Side-chain replacements in a minibinder against an isochorismatase-like domain-containing protein

Target, an isochorismatase-like domain-containing protein from Ophiostomataceae: MAPQNIRAIYGIPPSLPSLTDSVLVLIDTQGEYAHGLLKVEKAAETRAVIKGLLDRYRAAGPNSVVHVAQANREGAPVFTPGTPLADILPELTPTDSEPVVYKRHATAFTGTTFQQELDKISKKKLVVVGYMAHNCVSATVRAAAELGYDVYAVRDAVGDRDLPGATAEELVRVSLIELADVVATIIDSKDVQ

Starting minibinder, 63 residues: HNPSALEVYNQAKANGATEQEAAKITKAFLEKRTKRTAPDSERGRADRDYLQKLKGYLGLFEP

In silico complex, binder last:
């Protein structure tokens, strides 16, 4: 007997987002993950997919993009303030109309304006991209699902790094499988229409 | 028209409901319809079965 995710067991059919009924949420697309101590595997590939999605959301209309960035304390060894490692990747630079939410926790919600920015946009579907799949991406997806959002994680637009005992590939694959069980729908970037 | 439970869910989704909102709408609909449907009928059994599934789903997100 083939395994079923919890959503399927409870009879909840899958769905897809569109460029017009969803918000693109970029999680921690910052220099630390491209060049720093936390450099992810396949950073070039994933950031190119993220850029392509961002361009498509911008072309489809206003008020559909939220950037989330890690903002660590002065002197922190990662995302060090005042360095390029703390900067959002240059090709993903927010426009003046795109909100940027700064966080210090794994989830984008704790102690931030993220909920308020989402409320201003008034869309109920979140399309999530960025880093790291096992950490900030997973934490934000799980919190958003508990708040009632329909959440979509983009397989080819998330990344991770090698950890003791697991490769980056394993971490992305398993993290997304865990989310797909009930809290998110896993899609490819081309599935956003 | 006498929709199936899944048709009620899909219509709510088409109207812009989230999965959780569509589940709540369908649950409320089935709570009313099962009060007037014979429990041993094919529709009554299907409705009660889906109602139990929706309660389980929504319970995953309740505090």
């Amino acid at each position: 007997m083939a395994p079923q995710n919890i959503r399927a067991i409870y009879g909840i059919p899958p769905s897809l987002p569109s460029l017009t009924d969803s918000v693109l949420v970029l999680i921690d697309t910052q220099g630390e993950y491209a060049h720093g101590l936390l450099k992810v595997e396949k950073a070039a590939e994933t950031r190119a997919v993220i850029k392509g999605l961002l361009d498509r959301y911008r072309a489809a209309g206003p008020n559909s993009v939220v950037h989330v960035a890690q903002a660590n304390r002065e002197g922190a060894p990662v995302f060090t303030p005042g360095t390029p490692l703390a900067d959002i990747l240059p090709e993903l630079t927010p426009t003046d109309s795109e909100p940027v939410v700064y966080k210090r926790h794994a989830t984008a919600f704790t102690g931030t304006t993220f909920q308020q920015e989402l409320d201003k946009i008034s869309k109920k579907k979140l399309v999530v991209v960025g880093y790291m799949a096992h950490n900030c991406v997973s934490a934000t997806v799980r919190a958003a699902a508990e708040l009632g959002y329909d959440v979509y994680a983009v397989r080819d637009a998330v990344g991770d790094r090698d950890l003791p005992g697991a490769t980056a590939e394993e971490l992305v694959r398993v993290s997304l499988i865990e989310l797909a069980d009930v809290v998110a729908t896993i899609i490819d970037s081309k599935d956003v229409q | 028209h006498n929709p199936s439970a899944l048709e009620v869910y899909n219509q709510a989704k088409a109207n812009g409901a989230t999965e959780q909102e569509a589940a709540k709408i369908t649950k409320a609909f089935l709570e009313k319809r099962t009060k007037r449907t014979a429990p041993d009928s094919e529709r009554g059994r299907a409705d009660r079965d889906y109602l139990q599934k929706l309660k389980g789903y929504l319970g995953l997100f309740e505090p």

The site comprised a helix and loop near the target's N terminus (R7, Y10, G11, I12, P13), a charged region around target K124, K125 and D150, and a largely nonpolar patch around target A145 and V182. All structures and binding outcomes described here were computed, not measured. Each variant was compared with the parent sequence, meaning the best design up to that point.

K53E reversed the charge of a residue in binder helix 3 that lay against target Y10. Taken on its own, the replacement was predicted to disfavor binding strongly. E53 still met target Y10, so the contacts did not explain the loss, although a less suitable charge may have contributed.

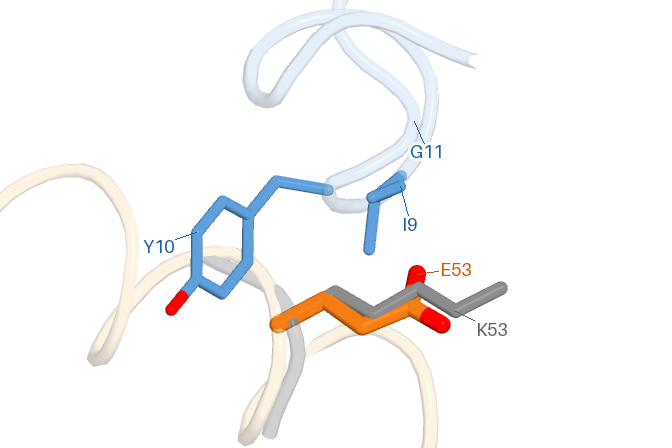
K53E near target I9, Y10 and G11, with the old side chain in gray, the new one in orange and target residues in blue. Here and below, any dashes link polar atoms that lie close in one sampled model; only those that persist from model to model count as bonds in the text.

F61H replaced a helix 3 ring that rested on target A145 and V182. The variant's affinity was estimated to be far lower than that of the parent sequence. H61 only grazed target A145, and binder Y57 also lost contact with target V182. The smaller, more polar ring was probably a poor cover for this nonpolar patch.

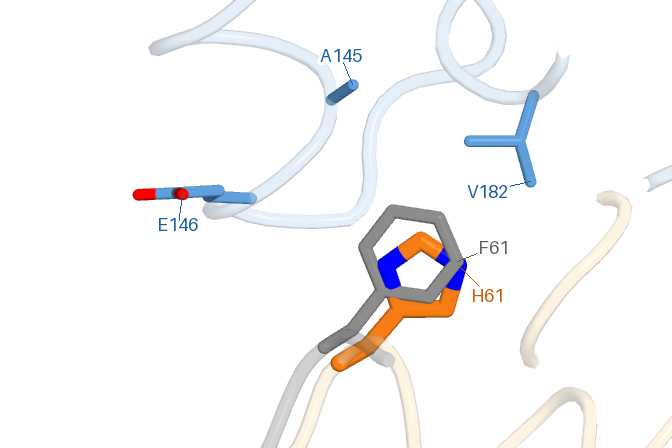
F61H beside target A145, E146 and V182.

In L6N+Y50Q+F61E, the original leucine touched target P13, the tyrosine hydrogen-bonded to the backbone of target G11, and the phenylalanine covered target A145 and V182. As modelled, the combination probably left the binder binding much less tightly. No reliable bound structure emerged. Removing three nonpolar or aromatic side chains was a plausible cause, but their shares could not be separated.

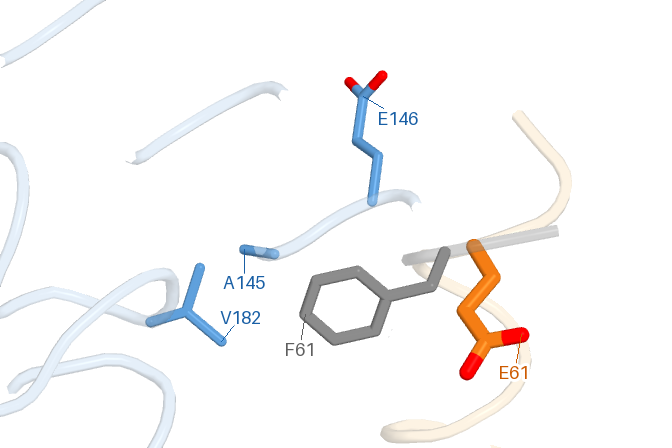
F61E with target A145, E146 and V182.

Y9E+K13R+A17V changed a tyrosine lying on target I12 and P13, a lysine salt-bridged to target D150, and a loop alanine that brushed the same aspartate. Together, these replacements were predicted to disfavor binding strongly. The binder could not be placed with confidence, and putting a carboxylate against nonpolar loop residues was one possible reason.

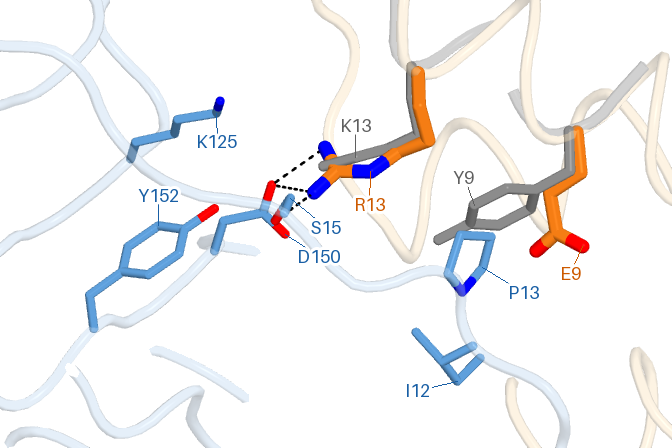
K13R and Y9E among target I12, P13, S15 and D150.

Y57L+F61M removed two helix 3 rings, the first contacting target Y10, I12 and V182, the second target A145 and V182. Affinity was estimated to fall far below that of the parent sequence, and the bound arrangement was uncertain. Both new residues were hydrophobic, which suggested that ring size or shape mattered at one or both positions.

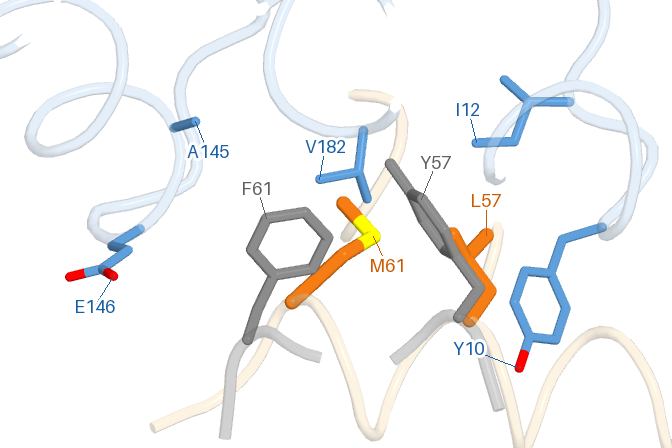
Y57L and F61M with target Y10, I12, A145 and V182.

L54Y+Y57K altered a leucine in marginal contact with target I12 and the tyrosine spanning target Y10, I12 and V182. The pair was expected to leave the binder much less tightly bound. No dependable complex was obtained. Lysine may have failed to replace the ring's broad surface, or the added bulk at binder position 54 may have interfered.

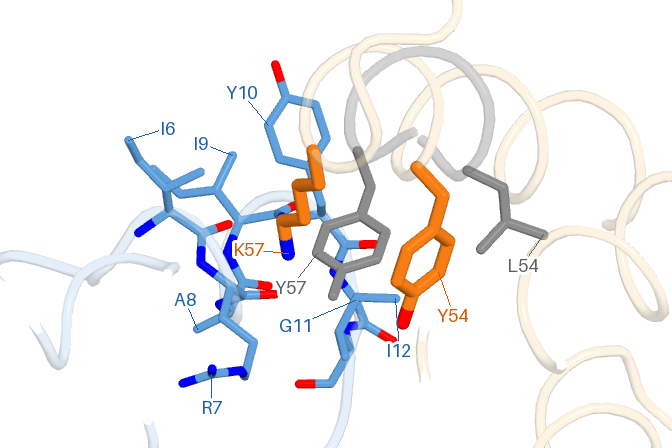
Y57K and L54Y, laid onto the earlier design's pose, near target R7, Y10 and I12.

Y9L+E19K replaced the tyrosine on target I12 and P13 and a helix 2 glutamate that paired with target R7 while lying against target I12 and the like-charged D150. Taken as a pair, they were predicted to disfavor binding. K19 formed a salt bridge to target D150, but binder K13 lost its own, and L9 retained only target P13. The new ion pair thus seemed to displace an existing one while helix 1 covered less of the loop.

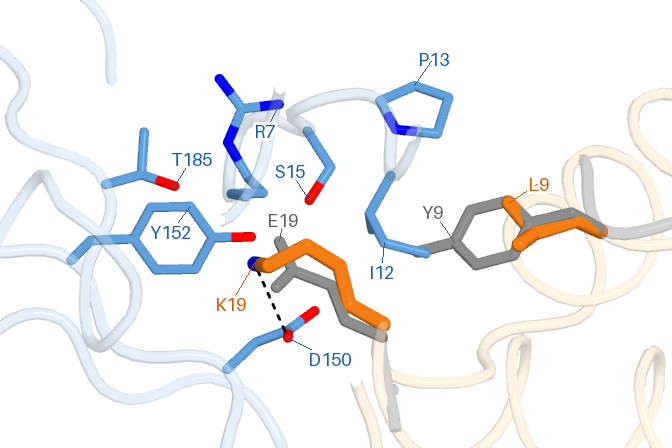
E19K and Y9L near target R7, I12, P13 and D150.

Y9N+E19D+L60F changed those same two residues and a leucine resting on target Y10. The variant's estimated affinity was far lower than that of the parent sequence. D19 preserved the glutamate's contacts, but N9 scarcely reached target P13, binder L6 lost that proline, and F60 met target V182 instead of Y10. Poorer coverage of the target's N-terminal segment was a likely cause.

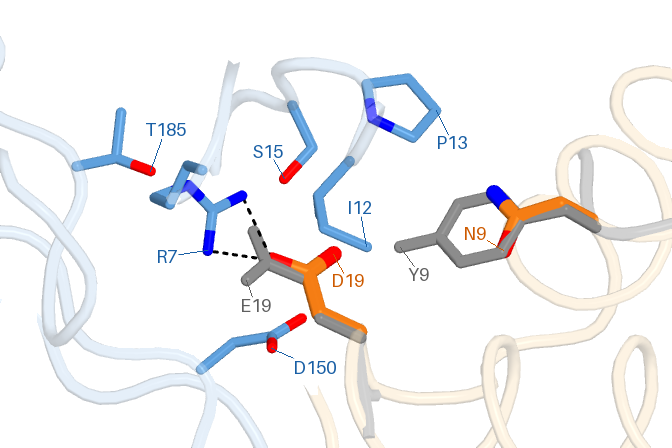
E19D and Y9N near target R7, I12, P13 and D150.

K13R alone exchanged the helix 1 lysine paired with target D150. According to the prediction, it probably left the binder binding more tightly, and the variant became the parent sequence. R13 kept the salt bridge and added a hydrogen bond to target S15. The guanidinium group's ability to engage several partners apparently outweighed its proximity to positive target K125 and the loss of target V182 contacts by binder Y57 and F61. The loss with Y9E+K13R+A17V therefore probably involved its other replacements.

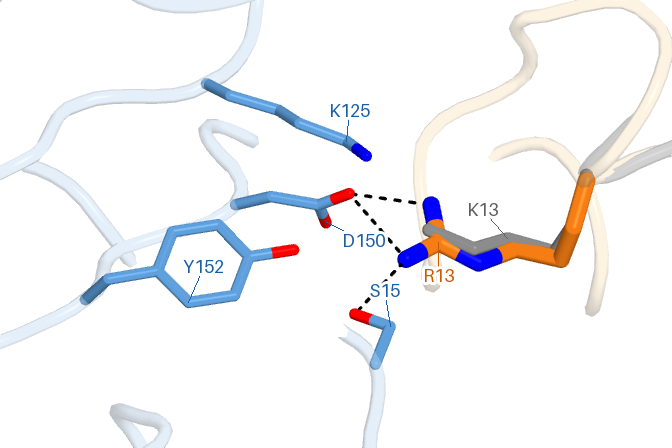
K13R with target S15, K125, D150 and Y152.

N10E+F61W replaced an asparagine at the edge of target P13 and the phenylalanine, which now lay on target A145 and E146. Together they were predicted to favor binding, and both were carried forward. W61 spanned target A145, E146, V182 and V183, and binder Y57 regained target V182, while E10 stayed peripheral. The larger indole ring was the likelier contributor, although neither replacement was tested alone.

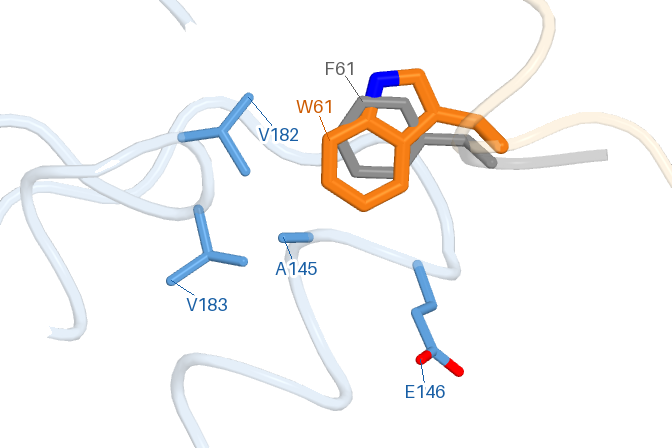
F61W with target A145, E146, V182 and V183.

R13Y+K53R+L60Y changed the arginine linking target S15 and D150, along with two residues lying on target Y10. Affinity was estimated to be far lower than that of the parent sequence. Y13 hydrogen-bonded to target S15, K125, D150 and Y152 but could form no salt bridge. R53 stayed on target Y10, whereas Y60 moved to target V182, which binder Y57 lost. The added hydrogen bonds apparently did not make up for the missing charge, the rearranged packing, or both.

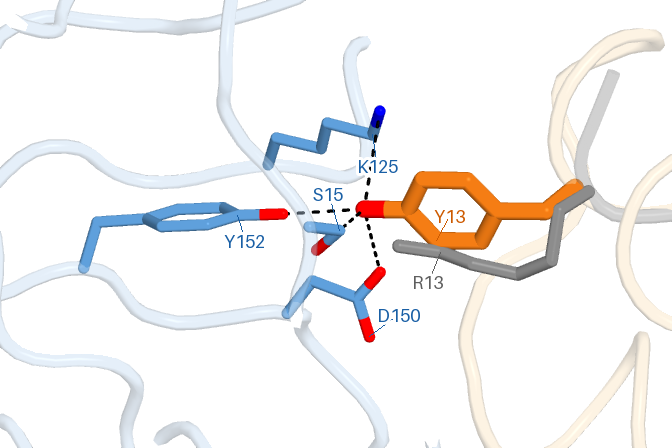
R13Y with target S15, K125, D150 and Y152.

E19I+K35P replaced the glutamate between target R7 and D150 and a helix 2 lysine with no persistent target contact. The binder was expected to bind about as tightly as before, and the parent sequence was retained. I19 lay against target D150 and kept the backbone hydrogen bond to it. Relief of charge repulsion may have balanced the lost salt bridge to target R7 and the reduced packing by binder Y9 and Y57.

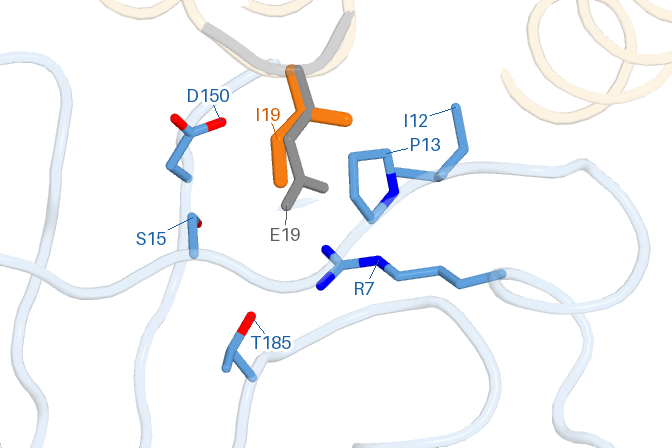
E19I near target R7, I12 and D150.

A17V+Q20R+W61L changed the alanine bordering target D150, a glutamine hydrogen-bonded to the backbone of target A145, and the tryptophan on the nonpolar patch. As a set, they were predicted to disfavor binding. V17 remained marginal, R20 bonded to the backbone of target E146, and L61 only skimmed that residue. As in earlier variants, losing a large ring at binder position 61 was a plausible cause.

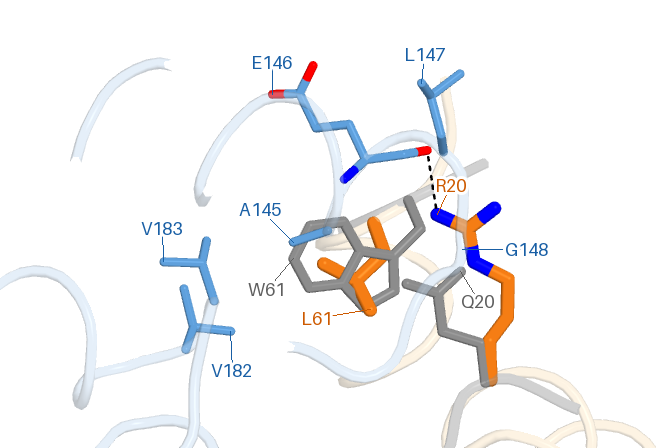
W61L and Q20R with target A145, E146, V182 and V183.

E19I+Q20L+K24R replaced the glutamate paired with target R7, the glutamine bonded to target A145, and a lysine lacking stable target contact. The variant's affinity was estimated to be higher than that of the parent sequence, and all three replacements were kept. I19 again lay on target D150, L20 just reached target G148, and R24 made no lasting contact. Binder Y57 left target V182 and both packed against and hydrogen-bonded to target R7, while binder R13 gained a hydrogen bond to target Y152. The new partner for target R7 may have helped. Since E19I had also appeared in a neutral variant, the gain could not be assigned to it alone.

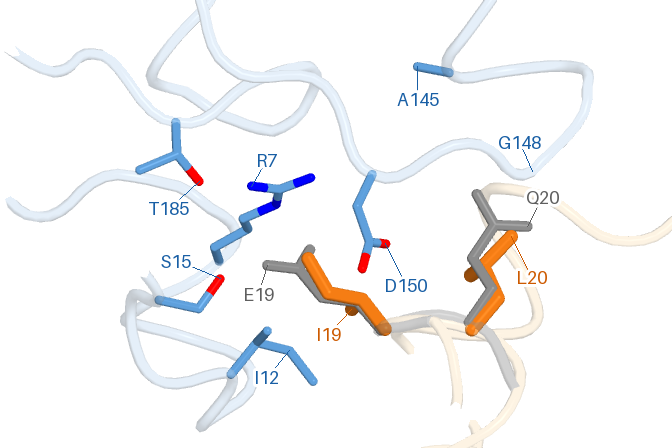
E19I and Q20L near target R7, A145, G148 and D150.

L20A+G56L+Y57L altered two residues in slight contact with target G148 and Y10, respectively, and the tyrosine engaging target R7, Y10 and I12. As modelled, this probably left the binder binding far less tightly. No trustworthy placement was found. Leucine could supply neither the tyrosine's ring nor its hydroxyl, a possible reason, although the other replacements may have contributed.

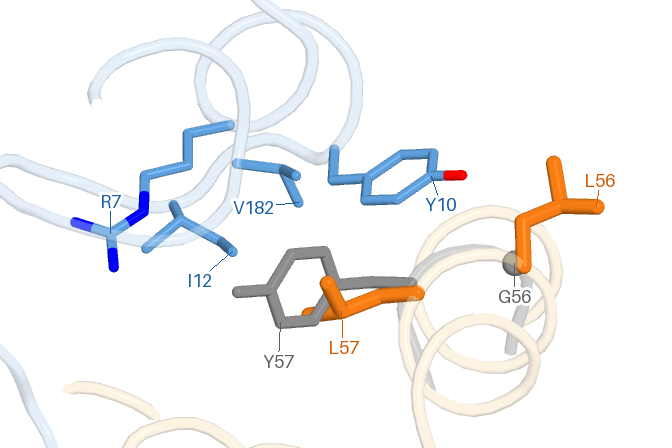
Y57L and G56L with target R7, Y10, I12 and V182.

The best design carried N10E+K13R+E19I+Q20L+K24R+F61W. It had a confidently modelled interface and was predicted to bind far better than the starting sequence.

Final sequence: HNPSALEVYEQARANGATILEAARITKAFLEKRTKRTAPDSERGRADRDYLQKLKGYLGLWEP

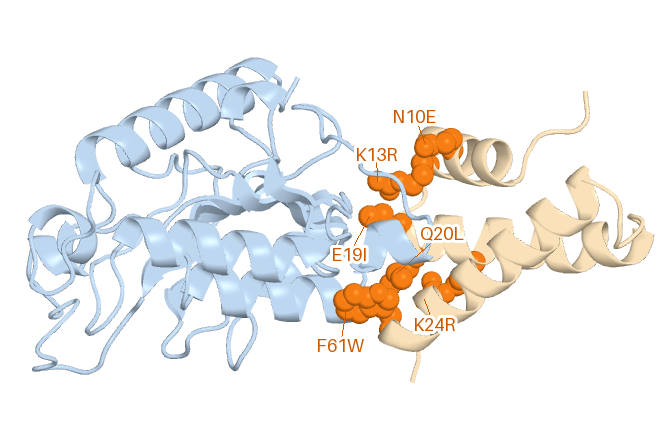
The whole final complex, with the target in pale blue, the binder in pale orange and side chains that differ from the start as orange spheres.

Overall, the predictions favored arginine at binder position 13, pairing with target D150 and hydrogen-bonding to its neighbors, and a large aromatic residue at 61, with tryptophan covering target A145, E146, V182 and V183. They also favored keeping binder Y57 against target R7, Y10 and I12, and binder Y9 against target P13, although these tyrosines were only replaced in combinations. Binder L6, Y50, K53 and L60 completed the coverage of the target's N-terminal segment, and nonpolar residues at binder positions 19 and 20 were favored together with R24. The predictions argued against glutamate at 53 and smaller or more polar residues at 61 and, less directly, against losing the rings at 9 and 57, removing the charge at 13, or placing an aromatic residue at 60.